# Mutating a minibinder against Paenibacillus asparaginase

Target, asparaginase from Paenibacillus (possibly a single domain): MFVMLIEWETAYNEVLKEKIRHREEEREKFFMLFNIFCHEVKRVNPELFPVCLKLEELMNEAFGDLITERQQCI

Starting minibinder: SPRSRRAAKRLRIAEQLVELVEEFFAATGGGDPTEAREELREALPPPEEEEDDDEEADDAFMRVFSRFFKVAVSRVGSPRVQEIFERLL

Folding the sequences together gives this model.
């Protein structure tokens, strides 16, 4: 009985860890694809340059700590 | 709290993404952005709810962002941009 309660708590903690890891992976995926998206849009449709600049500004605000850290590494 | 400020910021940014749809339509040959804007707005929490869970606010931002991407990809019409979007799914 007591061992089963500890095992349940351990399994619950593993579910929480997996949920957090998946969320971080999703954010990293979106950030990477956002950069590729903006690059391609600017290349194929110059009329979208002003819109892409606004979008980049919004995403810099939304992912500021992640984007800032990568800029510092450059 | 820093987390509450981040969540509020991301919801504000999500609302600005809704407004940016109109500029995307204007730059890509025109058309009526109303349906696309409504689809993005449906992903936002109800306007009378101010104190959302940080996790819920972040999820709403990601839903709006994903819907914005879908609209943007269809407006651009580039096969390479379409391929990039499909990798998100």
């Amino acid at each position: 009985m007591f061992v089963m309660l500890i095992e349940w708590e351990t399994a619950y903690n593993e579910v929480l860890k997996e949920k957090i890891r998946h969320r971080e992976e999703e954010r990293e995926k979106f950030f990477m694809l956002f950069n590729i998206f903006c690059h391609e849009v600017k290349r194929v449709n110059p009329e979208l340059f002003p819109v892409c600049l606004k979008l980049e500004e919004l995403m810099n605000e939304a992912f500021g700590d992640l984007i800032t850290e990568r800029q510092q590494c450059i | 709290s820093p987390r509450s400020r981040r969540a509020a910021k991301r919801l504000r940014i999500a609302e600005q993404l809704v407004e940016l749809v109109e500029e995307f339509f204007a730059a890509t040959g025109g058309g009526d952005p109303t349906e696309a804007r409504e689809e993005l707005r449906e992903a936002l929490p109800p306007p009378e709810e101010e104190e959302d869970d940080d996790e819920e606010a972040d999820d709403a931002f990601m839903r709006v962002f994903s819907r914005f991407f879908k609209v943007a990809v269809s407006r651009v019409g580039s096969p390479r941009v379409q391929e990039i979007f499909e990798r998100l799914l």

All structures were computed, and each effect on binding was inferred from those models rather than measured.

## V76K, L88N and L89E

Binder Val76 rested on target Val41 and binder Leu88 on target Phe30 and Leu33, while binder Leu89 had no consistent partner. Predicted affinity fell sharply, and the mutant could not be placed reliably. Charged or polar groups may have disrupted hydrophobic packing, but no single mutation could be blamed.

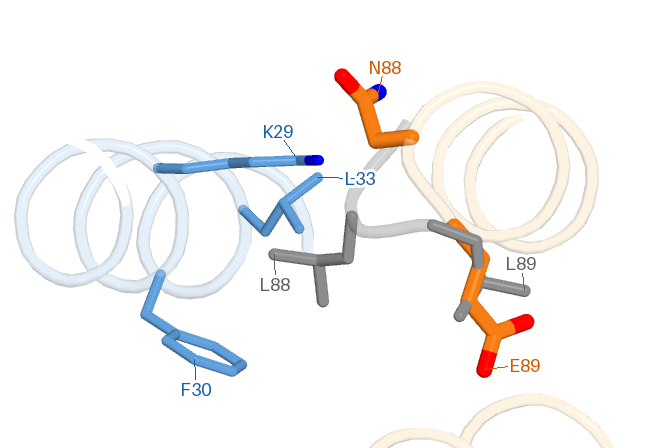
L88N and L89E near target Lys29, Phe30 and Leu33, with old side chains gray, new ones orange and target residues blue. Throughout, dashed lines are the polar contacts of just the one model drawn; the text goes by what most predictions agree on, which may be fewer bonds.

## R6H, F69I and V76I

Binder Arg6 paired with target Asp65, binder Phe69 touched target Phe34 and Phe37, and binder Val76 met target Val41. Computed binding held steady. His6 lost the salt bridge and Ile69 kept only target Phe37, while Ile76 added target Leu48, so losses and gains may have cancelled.

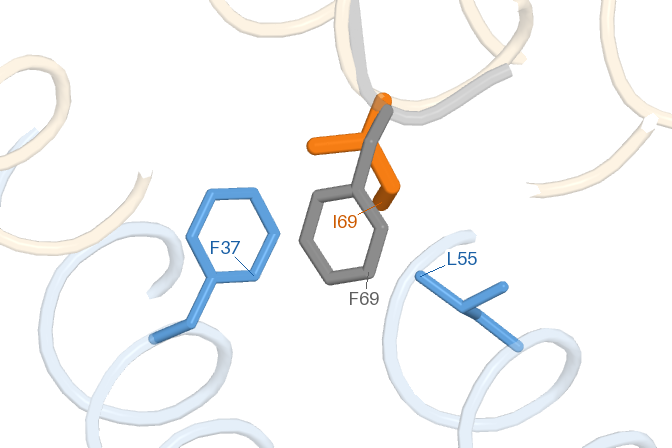
F69I near target Phe37 and Leu55, with the old binder overlaid on the new pose.

## F65I

Binder Phe65, in helix 3, lay against target Phe30, Phe34 and Met59. Predicted affinity hardly moved. Isoleucine exchanged target Phe34 for Phe63, suggesting that this hydrophobic patch did not require an aromatic partner.

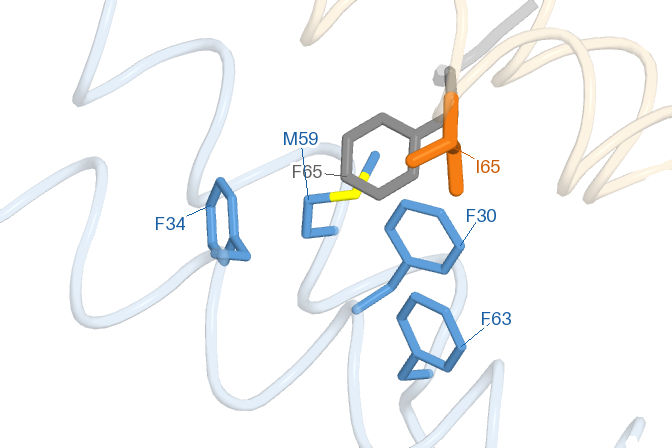
F65I with target Phe30, Phe34, Met59 and Phe63.

## Q16L, E55Q and V73F

Binder Gln16, Glu55 and Val73 touched target Leu58, Arg23 and Phe37, respectively. Together the mutations were predicted to weaken binding, and the starting design remained the parent sequence. The pose shifted: Leu16 met target Leu55, Gln55 added a backbone hydrogen bond to target Arg27, and Phe73 reached target Glu40. Binder Arg12 lost its salt bridge to target Glu61. The bulkier Phe73 might have caused the shift, though it was not tested alone.

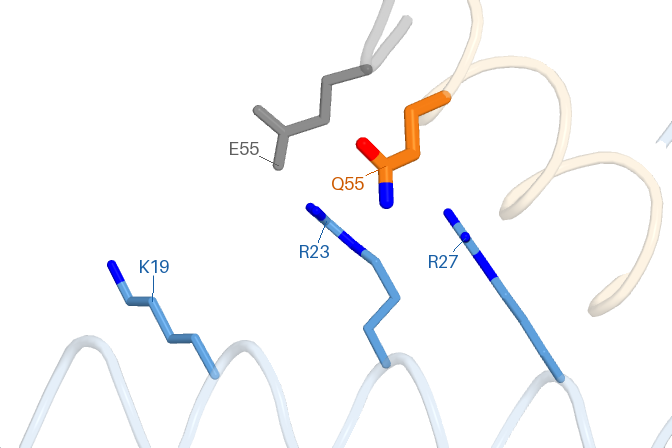
E55Q with target Lys19, Arg23 and Arg27.

## F65I, V81L and L88N

Binder Phe65 contacted target Phe30, Phe34 and Met59. In helix 4, binder Val81 touched target Phe37 and Glu40, and binder Leu88 touched target Phe30 and Leu33. Predicted affinity rose, making this mutant the parent sequence.

Ile65 retained target Phe30 and Met59, and the longer Leu81 additionally reached target Ile36. Asn88 stayed against target Leu33 and made a backbone hydrogen bond with target Lys29. Since F65I alone had been neutral, the helix 4 mutations probably contributed, although their shares could not be separated. L88N was also evidently insufficient to explain the first mutant's failure.

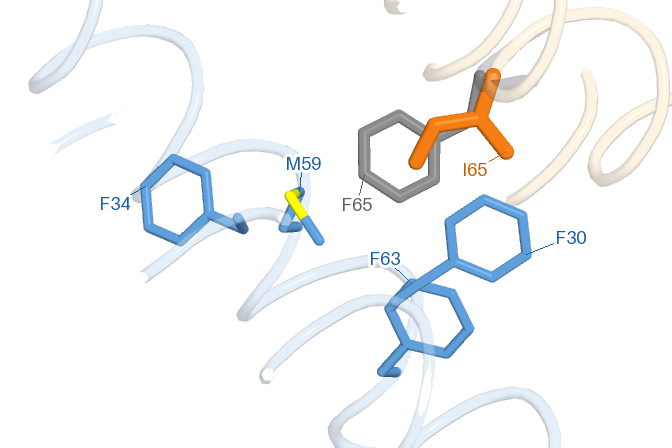
F65I with target Phe30, Phe34, Met59 and Phe63.

## L81H

Binder Leu81 sat against target Ile36, Phe37 and Glu40. Computed binding went down steeply, and no convincing complex emerged. Despite the nearby glutamate, this site appeared to need a nonpolar side chain, perhaps because burying histidine left its ring nitrogens without hydrogen-bond partners.

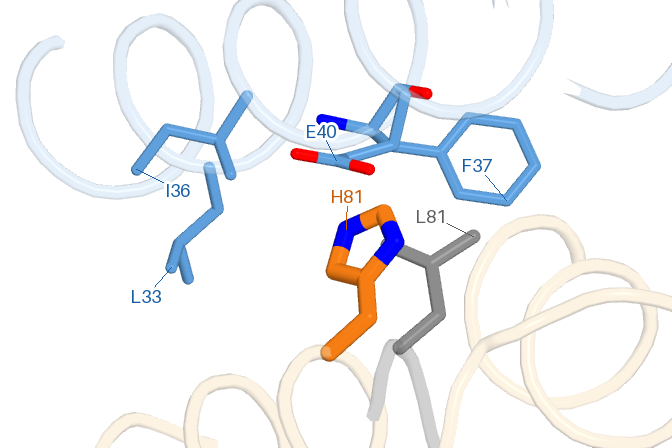
L81H with target Leu33, Ile36, Phe37 and Glu40.

## F85I

One helical turn further along, binder Phe85 covered target Leu33 and Phe37. Predicted affinity was lower with isoleucine, which made no persistent contact. The shorter, branched side chain probably could not span the gap that the ring had filled.

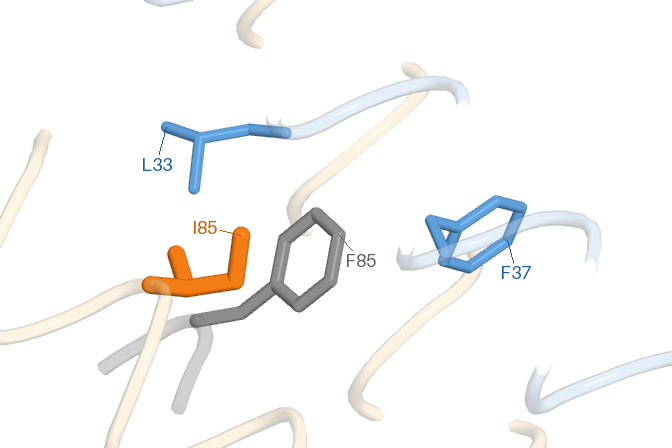
F85I with target Leu33 and Phe37.

## L17M, V73F and L81V

Binder Leu17 touched target Leu58, binder Val73 met target Phe37, and binder Leu81 lay on target Ile36, Phe37 and Glu40. Predicted affinity dropped greatly, leaving no dependable pose. Valine at 81 had been compatible with the starting complex, whereas V73F had now appeared in two mutants with lower predicted affinity. Crowding at 73 was therefore plausible but unproven.

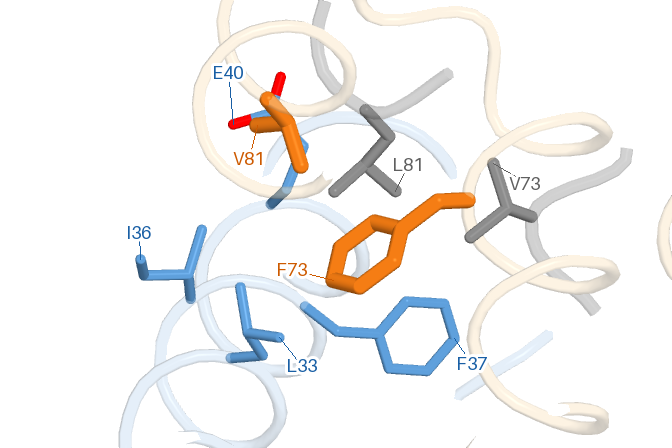
L81V and V73F near target Leu33, Ile36, Phe37 and Glu40.

## L17I

Binder Leu17, in helix 1, leaned on target Leu58. Its isomer left computed binding essentially unchanged and was not kept. Ile17 touched both target Leu55 and Leu58, but binder Phe69 lost target Leu55 and Met59, suggesting that packing had merely been redistributed.

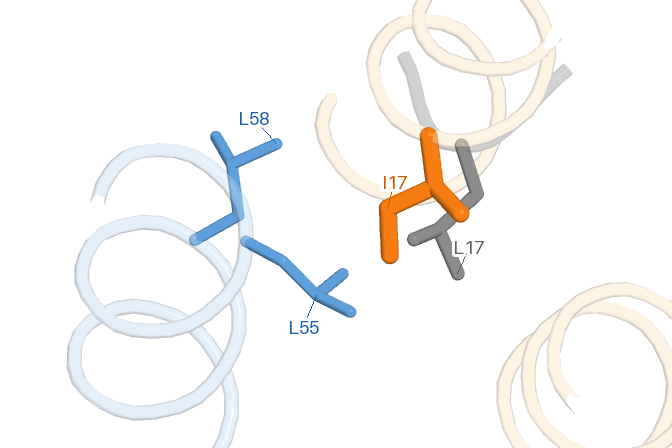
L17I with target Leu55 and Leu58.

## F68Y

Binder Phe68 rested against target Leu55. Adding a hydroxyl was predicted to weaken binding. Tyr68 kept that contact, so the contacts offered no clear explanation, though a polar group may have been costly to bury there.

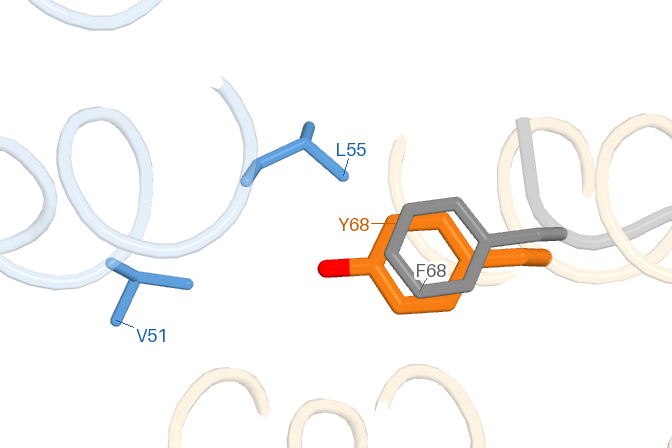
F68Y with target Val51 and Leu55.

## E55R, F68I and F69N

Binder Glu55 paired with target Lys19, and binder Phe68 touched target Leu55. Binder Phe69 spread across target Phe30, Phe34, Phe37, Leu55 and Met59. Predicted affinity was far lower, and the binder had no credible placement. Reversing a charge beside a lysine and removing neighboring aromatic rings could both have contributed.

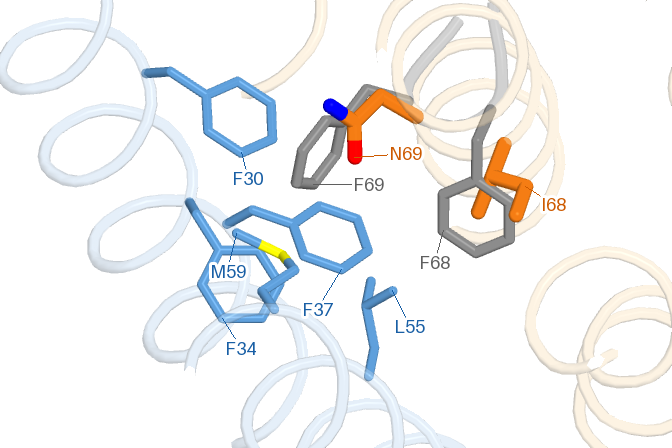
F69N and F68I near target Phe30, Phe34, Phe37, Leu55 and Met59.

## F24M

Binder Phe24, in helix 1, contacted target Phe37, Leu48 and Val51. Computed binding went up, and the mutant became the parent sequence. Met24 kept target Leu48 and Val51 but gave up Phe37, so added contact at this position was not the explanation. A flexible side chain may simply have fitted more comfortably than a rigid ring.

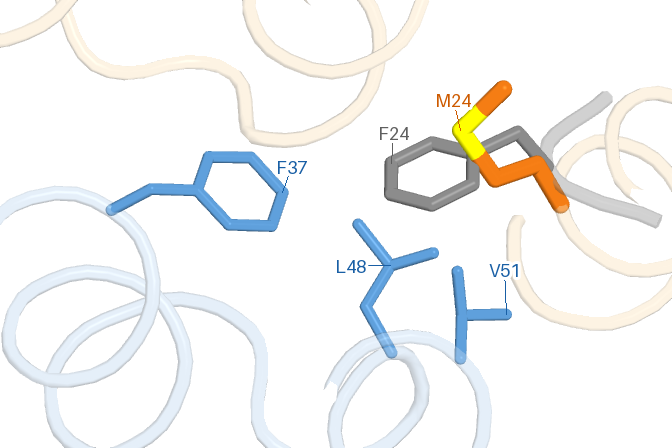
F24M with target Phe37, Leu48 and Val51.

## V76M

In this parent sequence, binder Val76 touched target Phe37. Predicted affinity was about the same with methionine, and valine stayed. Met76 also reached target Glu40, Val41, Asn45 and Leu48, but binder Met24 lost target Val51 and binder Ser78 lost target Glu40. The extra reach apparently came at its neighbors' expense.

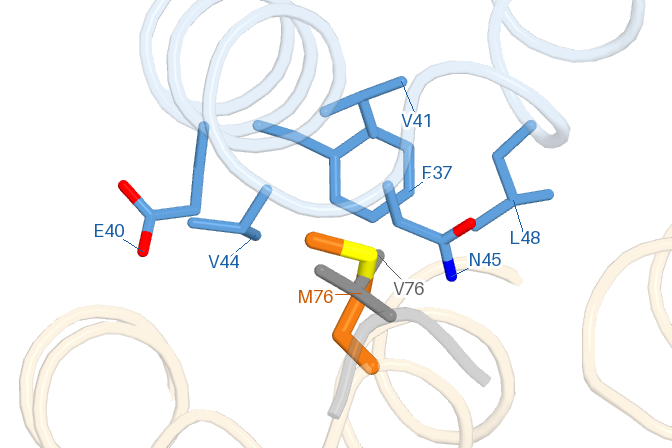
V76M with target Phe37, Glu40, Val41, Val44, Asn45 and Leu48.

## L20D

Binder Leu20 nestled against target Val51, Lys54 and Leu55. Predicted affinity fell. Asp20 formed a salt bridge with target Lys54, but the leucine's packing disappeared, as did binder Glu23's bridge to that lysine. The mutation seemed to sacrifice hydrophobic contact just to replace an existing ion pair.

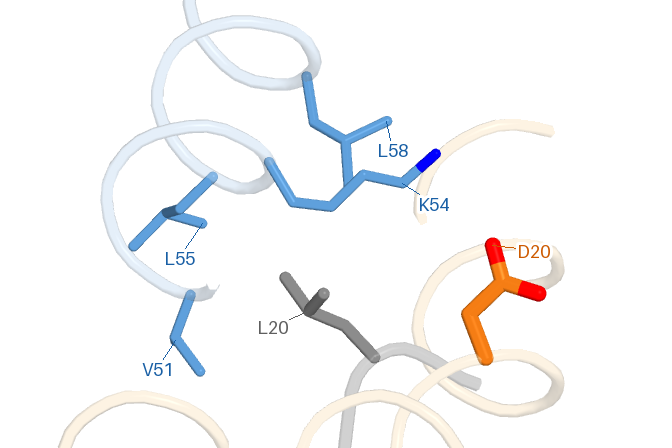
L20D with target Val51, Lys54, Leu55 and Leu58.

## R6E, F61Y and F69Q

Binder Arg6 touched target Asp65 and lay near the like-charged target Arg23. Binder Phe61 met target Ala62 and Phe63, while binder Phe69 covered its broad hydrophobic patch. Computed binding showed no real change, and the mutations were not retained.

Glu6 had no stable partner, Tyr61 preserved the old contacts, and Gln69 kept only target Phe34 and Phe37. New salt bridges from binder Glu55 and Asp58 to target Arg23 and Arg27, respectively, may have compensated. Even so, the ring at 69 looked less essential than its reach implied.

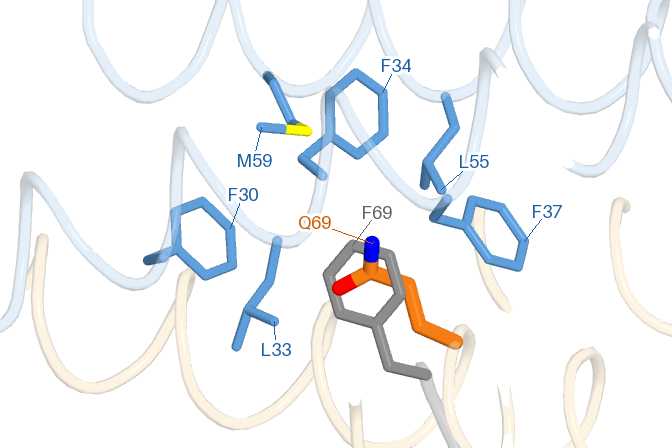
F69Q with target Phe30, Leu33, Phe34, Phe37, Leu55 and Met59.

## A27I

Binder Ala27, near the end of helix 1, only grazed target Glu47 and Leu48. Isoleucine was predicted to strengthen binding and entered the parent sequence. It packed against both residues, probably filling space that a methyl group had left empty.

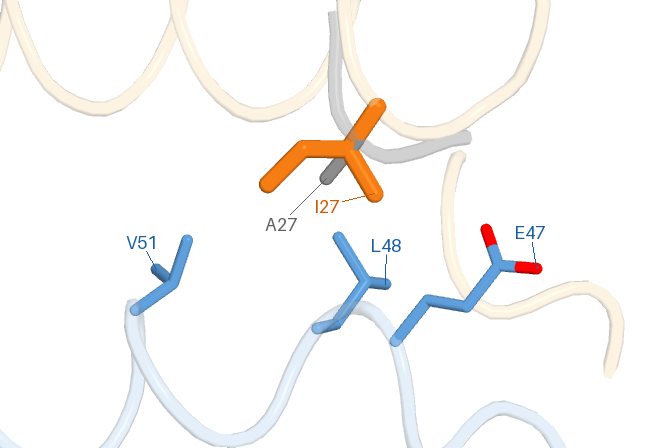
A27I with target Glu47, Leu48 and Val51.

## R75A

Binder Arg75, in helix 3, merely brushed target Asn45 and Leu48. Trimming it lowered predicted affinity. Ala75 had no lasting contact, and binder Glu55 lost its bridge to target Lys19 while binder Ser78 lost its packing against target Glu40. So slight an original contact hardly explained the result, and the effect may have been indirect.

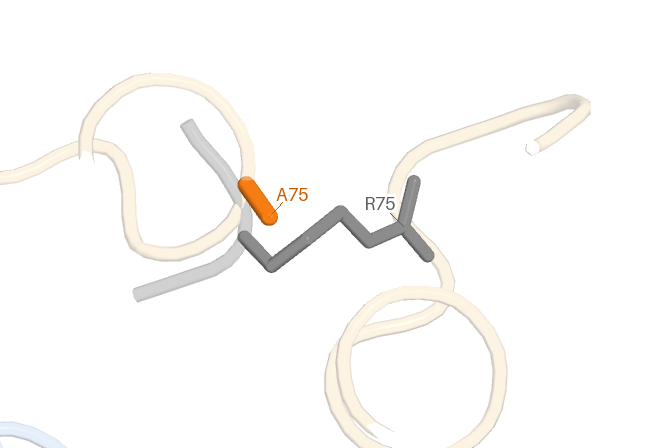
R75A, with no target residue near enough to be drawn.

## Q16E

Binder Gln16 lay against target Leu58. Predicted affinity stayed level, so the parent sequence stood. Glu16 kept that contact and paired with target Lys54, but also approached target Glu61. Attraction and repulsion probably offset each other.

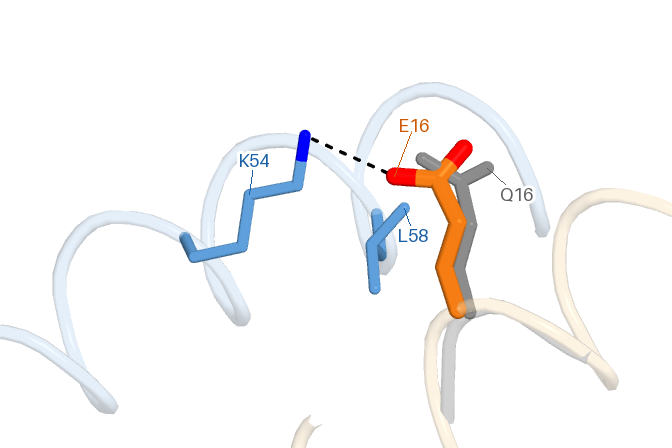
Q16E with target Lys54 and Leu58.

## The final design

The best design carried F24M, A27I, F65I, V81L and L88N. Its interface was modelled with confidence, and its predicted affinity was far higher than at the start.

Final sequence: SPRSRRAAKRLRIAEQLVELVEEMFAITGGGDPTEAREELREALPPPEEEEDDDEEADDAFMRVISRFFKVAVSRVGSPRLQEIFERNL

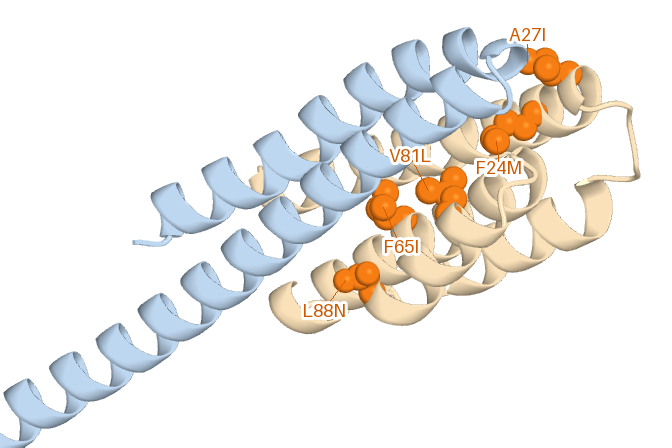
The final complex, with the target pale blue, the binder pale orange and side chains that differ from the start as orange spheres.

## What the target wants from a binder

The predictions favored well-fitted nonpolar side chains along the target's helices. On binder helix 1, that meant leucine at 20 against target Lys54 and Leu55, flexible methionine at 24 against target Leu48 and Val51, and isoleucine at 27 against target Glu47 and Leu48. On helix 3, phenylalanine was preferred to tyrosine at 68, while 65, 69 and 76 accepted some substitution. Helix 4 called for an aliphatic residue at 81 and the reach of phenylalanine at 85, together covering target Leu33, Ile36 and Phe37, with asparagine accommodated at 88.

Modelled salt bridges bordered this core, joining binder Arg12 to target Glu61, binder Glu23 to target Lys54, binder Arg80 to target Glu40, and the binder's acidic residues 55, 58 and 59 to target Lys19 and Arg23. The predictions argued against aspartate at 20, histidine at 81, shortening Phe85 or Arg75 and, less certainly, phenylalanine at 73. Extra contacts brought no predicted gain when they displaced existing ones or brought like charges together.